Side-chain replacements in a minibinder against a Marinimicrobia beta helix protein

The starting design is a 67-residue minibinder that sets a loop and two helices against a right-handed beta helix domain-containing protein from a Marinimicrobia bacterium. All structures and binding outcomes described here are computed predictions, and none has been measured at the bench.

Target sequence, possibly one domain of the protein: MRFILILLANICFTMSLQEAYNNASSFEEYDKYIILEPGQTYYGGLGIYEGDVFIDCKGSIIDLQNQNGIWIYADEDYLASLDIQYCNIINGAYYGISYSGISSGSVTNCNFYNNDIGIKPFDYSQVDIENCNFIDNLSYGLGIIGEYASVTINYSNSWGSENGDYWENCPG

Starting binder sequence: MKPDKFNPKTHTKGLFETANLKNKQSVSILKAILERFKKRGIESVIVDGKEVPIDDILKILDKLLAQ

Computed backbone of the complex, before any changes:
Amino acid sequence: MRFILILLANICFTMSLQEAYNNASSFEEYDKYIILEPGQTYYGGLGIYEGDVFIDCKGSIIDLQNQNGIWIYADEDYLASLDIQYCNIINGAYYGISYSGISSGSVTNCNFYNNDIGIKPFDYSQVDIENCNFIDNLSYGLGIIGEYASVTINYSNSWGSENGDYWENCPG
Amino acid sequence: MKPDKFNPKTHTKGLFETANLKNKQSVSILKAILERFKKRGIESVIVDGKEVPIDDILKILDKLLAQ
């Protein structure tokens, strides 16, 4: 067995995103620091309702299997966040990633393909989106549902959605 | 007029619109969050303007998980 710092301890023999999350260790400012294996496909969604989480897919695929996506929920008693990068997030029946409550995070260098909605911020969530592509998501690439969600989006592209590429009042 | 701070009892849109009741993982996530509400003394939530006891919601979620 290789001795590997905290970073490699987050890489386990798993075919599901939930297992990768369950096995993750803390690193720096993150309670769960997840580095996925390039060339792999990870299956299923994930619920994050406490703690600061980091995911670097390194270009791997998260196949949501026409089910729920990645759901982040936070309130004042249980803060939660997700910073995620270099992921291909596909086949979310309702969304790729949903931020709700006062959850926060960043989505960087990710592709969202064939989800209903790629990213779905709600409530008072705060999401920074950069260098993302939204391709053939059924309803929207970015769907801002929350009346007070704070979303920034830069250097991103979206096409192929039935109801337009962005929900109303989206930048970009 | 800027609204007040986020209140988990009354600002429930993200919670209930994100939950996928046809998916057991999603139902389990919703159940876990609502059980934490109860531990913090929140016994009901506002859904579409109506106050709903959390225990009533949990009964529905338990039935969905048992299917």

In the binder's opening loop, F6 nestles among target residues including Y73, I102 and Y124, while L15 lies against target W71 and Y73. The first helix meets target W71, Y94 and Y95. The second lays I29, A32, I33 and F37 across target Y49, W71 and Y73, and its R36 and R40 reach the target's acidic E50, D75 and D77.

Each variant carries replacements in the binder and is compared with the parent sequence, meaning the best design so far. Residues belong to the binder unless marked as the target's.

R40E, in the second helix, is predicted to bind far worse. The arginine forms salt bridges with target D75 and D77, whereas the glutamate variant has no reliable placement on the target. A negative charge facing those aspartates probably turns attraction into repulsion. R40 stays.

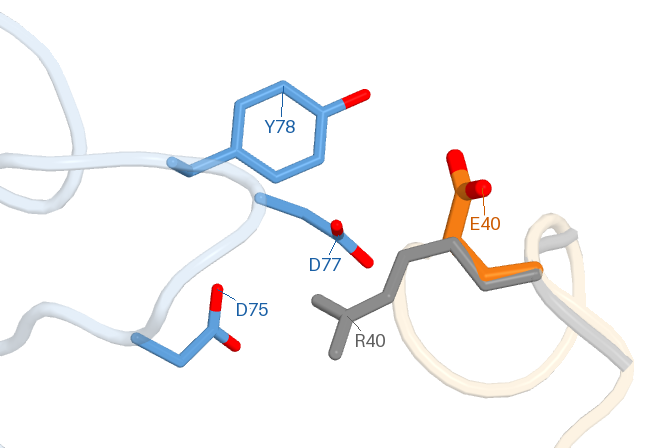
R40E laid onto the parent's pose, with the old side chain in gray, the new one in orange and target D75, D77 and Y78 in blue. Dashes in these pictures mark polar contacts in a single prediction; the text goes by what most predictions agree on, which may be fewer bonds.

G14R, Q25S and R36W together are expected to hurt badly. In the parent sequence, the G14 backbone hydrogen-bonds to target D123, Q25 bonds to target Q18, G45 and N68, and R36 pairs with target E50. The variant's binding mode is uncertain. Crowding in the loop, a shorter reach at position 25 and the lost charge at 36 could each contribute, and none of the replacements is kept.

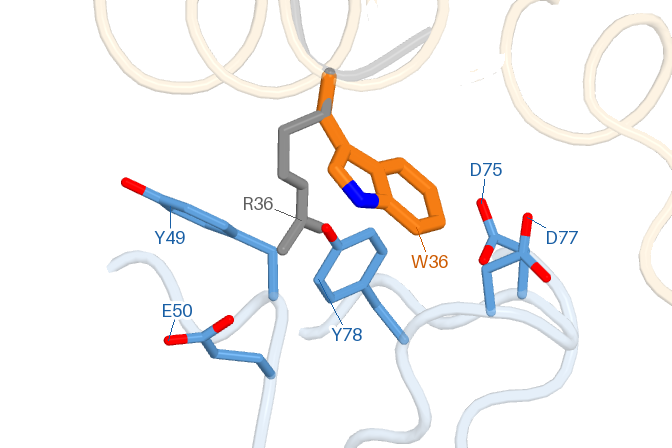
R36W laid onto the parent's pose, near target Y49, E50 and Y78.

I33L is far inferior by the score. I33 rests on target Y49 and Y73 from the second helix, and with leucine there the complex cannot be modelled with confidence. The two side chains match in size and are both hydrophobic, so the position of the branch seems to matter for fitting against these rings. Isoleucine is retained.

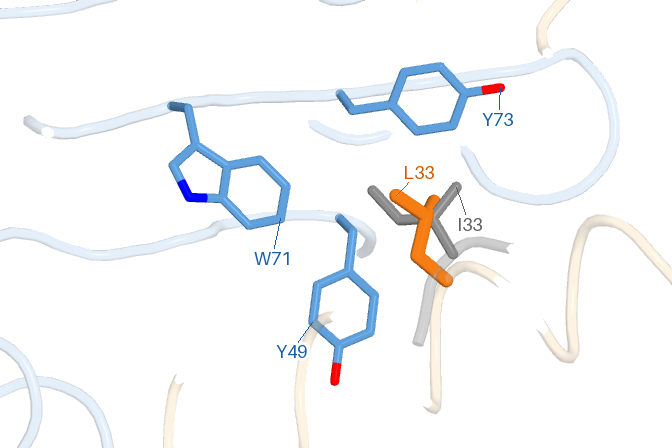
I33L beside target Y49, W71 and Y73.

The pair H11N and F37H is predicted to bind better. In the loop, H11 lies against target Y124, which asparagine only grazes. In the second helix, histidine keeps the phenylalanine's contact with target Y73 using a smaller, more polar ring. K5 loses its salt bridge to target E76, and Q25 its hydrogen bond to target Q18, so the contacts do not explain the gain. Both replacements enter the parent sequence.

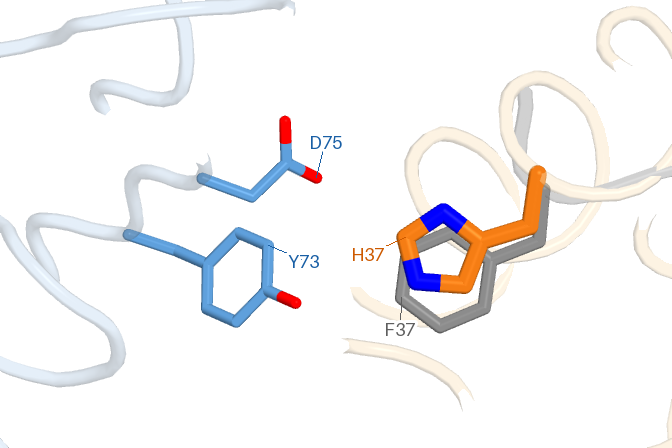
F37H with target Y73 and D75.

R40K leaves predicted binding essentially unchanged. Lysine preserves the salt bridges to target D75 and D77, though it gives up the contact that arginine now makes with target Y78. Taken with R40E, this suggests that positive charge matters more here than the shape of the group carrying it. The parent sequence keeps arginine.

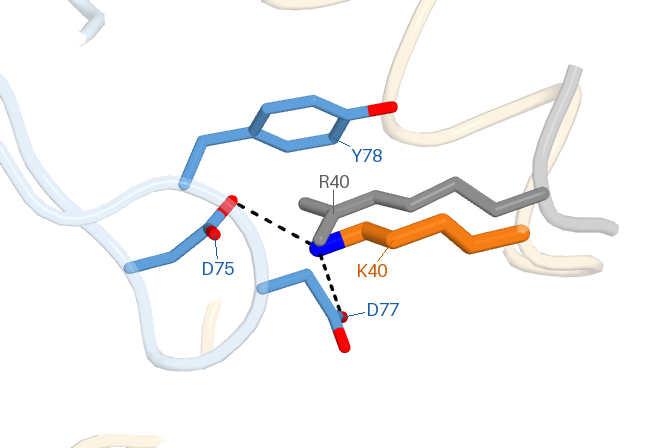
R40K facing target D75, D77 and Y78.

I29W is expected to enhance affinity. Isoleucine at this second-helix position touches target G47, Y49 and W71, and tryptophan extends that footprint to target G45 and L46. Q25 also regains its hydrogen bond to target Q18, and I33 picks up target W71. The broad indole ring plausibly covers more of this glycine-containing surface. W29 is carried forward.

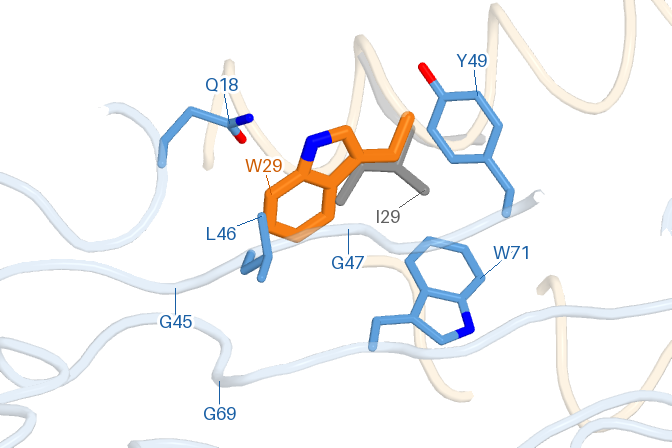
I29W among target G45, L46, G47, Y49 and W71.

With P8F, L15I and R36D, the design is predicted to bind much worse. Beforehand, P8 only skims target Y73 and D75, L15 sits on target W71 and Y73, and R36 pairs with target E50. No dependable arrangement emerges afterwards. An aspartate near that glutamate is a likely liability, but either loop replacement could also be responsible. All three are dropped.

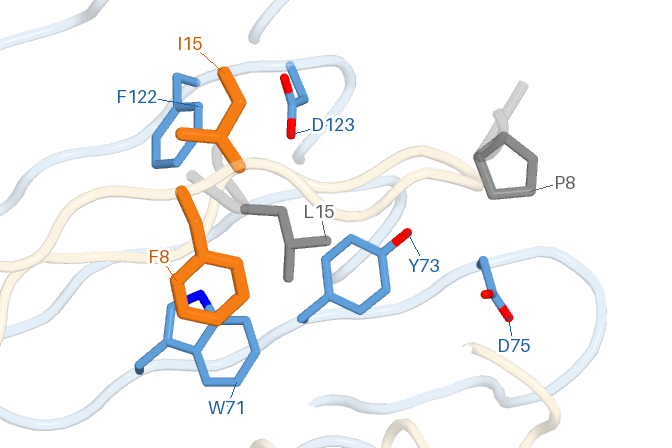
L15I and P8F near target W71, Y73, D75, F122 and D123.

T18S, in the first helix, is expected to help. Serine retains the hydrogen bond to target S98 and the contacts with target W71 and Y95, while its backbone hydrogen bond moves from target N68 to Y95. Removing a methyl group while keeping the hydroxyl may let the helix settle more comfortably among the rings. S18 joins the parent sequence.

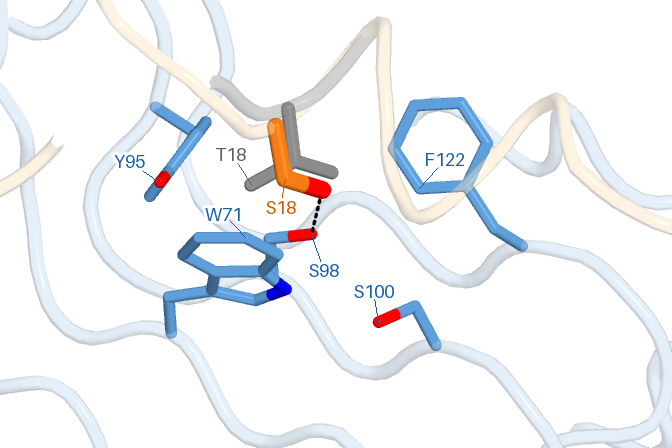
T18S with target W71, Y95 and S98.

The variant combining E17D, W29T and K39A is superior by the score. In the loop, D17 keeps the glutamate's contact with target F122 and adds a salt bridge to target K120. T29 still meets target Y49 and W71 but no longer reaches target L46 and G47, and position 39 has no lasting contact before or after. Nearby, A19 gains contacts with target N68, Y94 and Y95 as S18 releases target W71 and Y95. The new salt bridge is a plausible source of the gain, though no replacement is tested alone. All three are adopted.

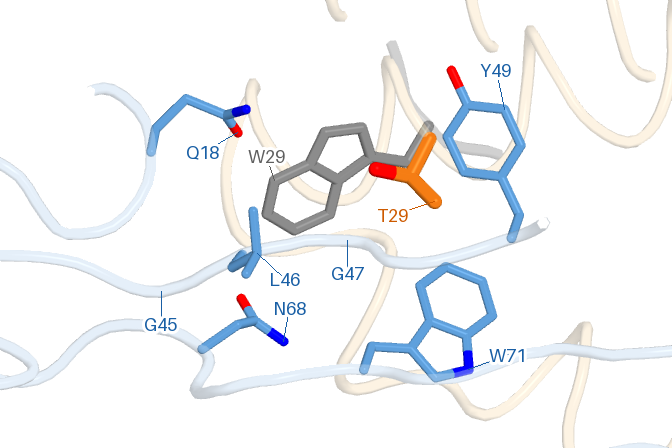
W29T beside target L46, G47, Y49 and W71.

N23V, Q25N and L30F are together expected to reduce affinity sharply. Between the helices, N23 hydrogen-bonds to target N68, which a valine side chain cannot do. N25 trades contact with target L46 for a hydrogen bond to target Q18, and F30 rests on target W71 as leucine does. The D17 salt bridge and the A19 backbone bond to target N68 also disappear, suggesting a wider disturbance of the polar contacts. The parent sequence stands.

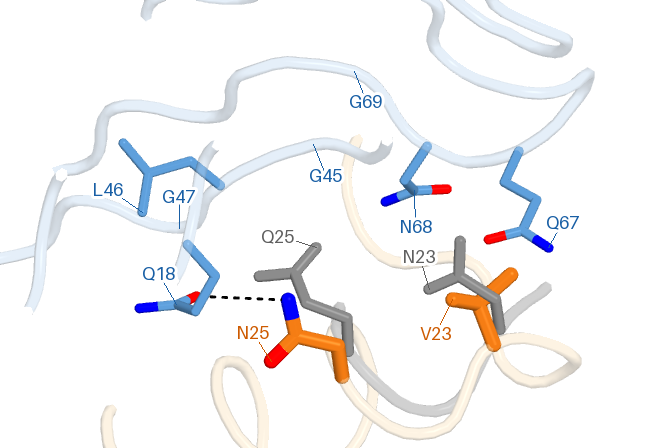
Q25N and N23V near target Q18, L46, Q67 and N68.

Q25H comes out about level by the score. Glutamine lies against target L46, whereas histidine only brushes target Q18. N20 and N23 lose hydrogen bonds to target N68, while P8 gains contact with target D75 and R36 with target Y49. These shifts may offset one another, and Q25 remains.

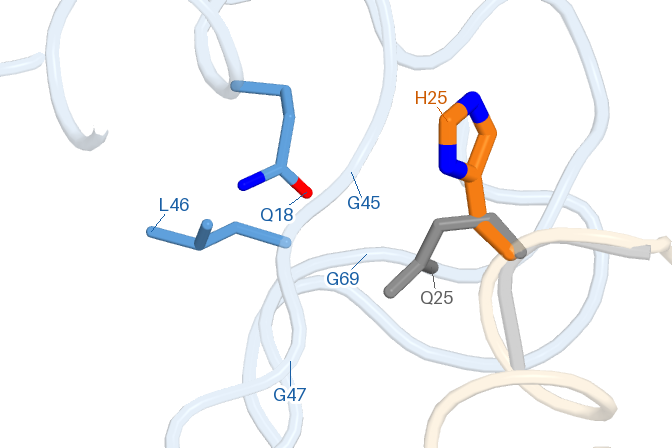
Q25H with target Q18, G45 and L46.

D17N with A32V is predicted to bind worse. Asparagine stays against target F122 but, being neutral, loses the salt bridge to target K120. Valine meets target Y49 as alanine does, and A19 and N20 lose some of their contacts. The missing charge is a reasonable explanation, although extra bulk at position 32 cannot be excluded. Neither replacement is kept.

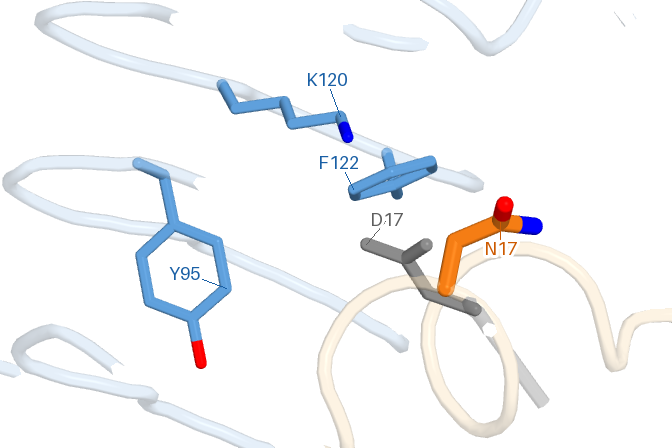
D17N beside target Y95, K120 and F122.

N11F is expected to hurt considerably. Asparagine makes only glancing contact with target D123 and Y124, while phenylalanine lies against target Y124 and Y148. S18 recovers its earlier contacts, but D17 loses target K120 and A19 loses target N68 and Y94. The added ring may pull the loop and first helix into a less favorable arrangement. N11 stays.

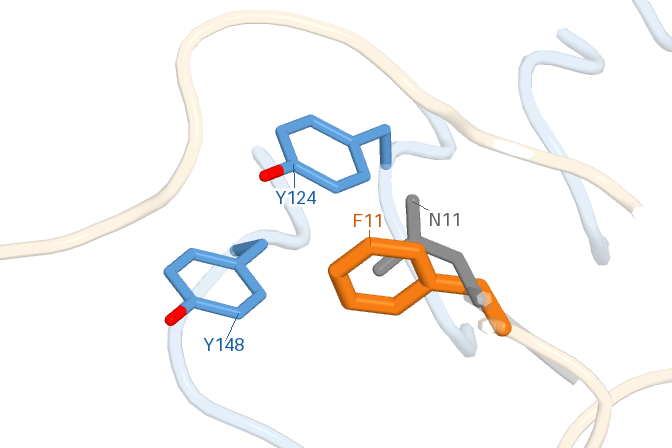
N11F with target Y124 and Y148.

Combining L15R and R36G gives a variant that is far inferior by the score. L15 normally covers target W71 and Y73, and R36 engages target E50, Y78 and the Y49 backbone. The variant finds no convincing position on the target. It puts a charge into a hydrophobic contact and swaps a salt-bridging helix residue for flexible glycine, either of which could be costly. Both are discarded.

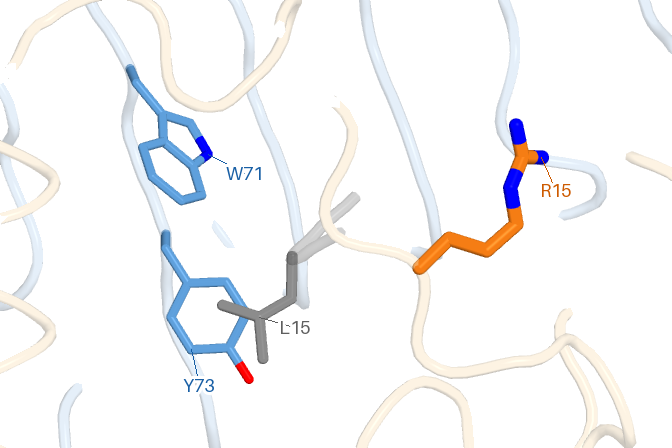
L15R laid onto the parent's pose, next to target W71 and Y73.

I33A is expected to reduce affinity greatly. Isoleucine spans target Y49 and Y73, and with alanine the binder's placement becomes unreliable. A lone methyl group probably leaves that space underfilled. Since leucine also fares poorly, both size and shape appear to count, and I33 is retained.

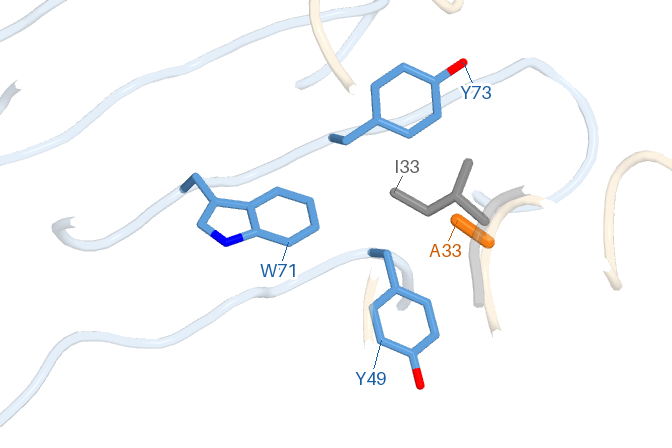
I33A near target Y49, W71 and Y73.

L15Q plus A32H is predicted to bind far worse. In the parent sequence, L15 contacts target W71 and Y73 and A32 sits against target Y49, but the variant yields no trustworthy complex. Glutamine may be too polar for its aromatic neighbors, or histidine too large for the alanine's place. The pair is not adopted.

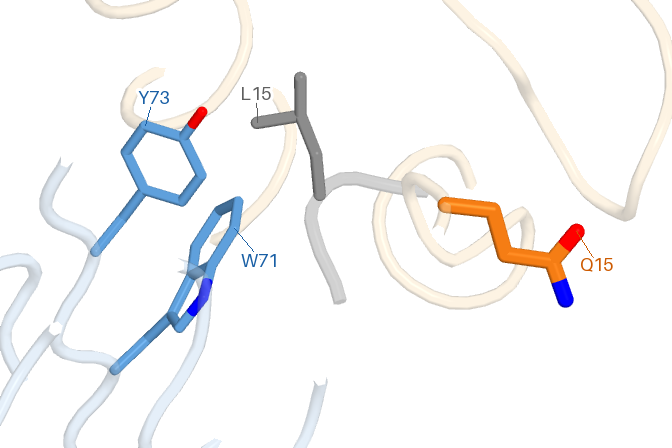
L15Q laid onto the parent's pose, beside target W71 and Y73.

The best design overall carries H11N, E17D, T18S, I29T, F37H and K39A. It is predicted to bind far better than the starting design, and its interface is modelled with confidence.

Final binder sequence: MKPDKFNPKTNTKGLFDSANLKNKQSVSTLKAILERHKARGIESVIVDGKEVPIDDILKILDKLLAQ

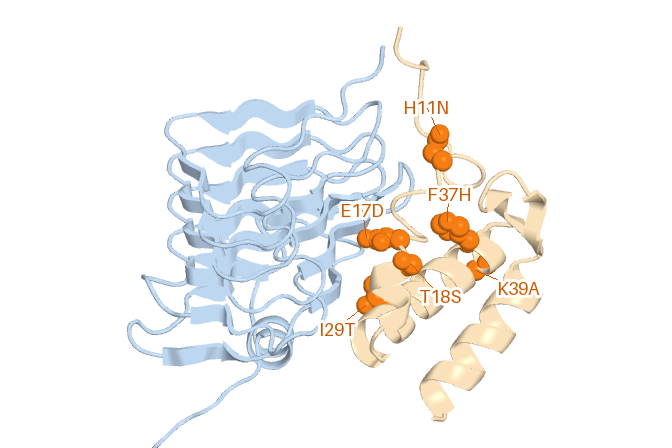
The whole final complex, with the target in pale blue, the binder in pale orange and side chains that differ from the start as orange spheres.

The predictions favor a binder that covers target Y49, W71 and Y73 with closely fitting nonpolar side chains. The clearest case is isoleucine at 33, where neither leucine nor alanine substitutes. F6, L15, L30 and A32 complete this surface, although F6 is never varied and the others change only in combinations. Position 29 is more accommodating: tryptophan is favored over isoleucine, and threonine appears in the best design. Histidine serves at 37 against target Y73.

Around that aromatic patch, the predictions favor complementary charges: arginine or lysine at 40 for target D75 and D77 and, on evidence from combined replacements, arginine at 36 for target E50 and aspartate at 17 for target K120. They also favor serine over threonine at 18, and the best design keeps asparagines at 20 and 23 bonded to target N68. They argue against an acidic residue facing the target's acidic edge, a phenylalanine at 11 despite its added local contact, and, more tentatively, a polar or charged residue at 15.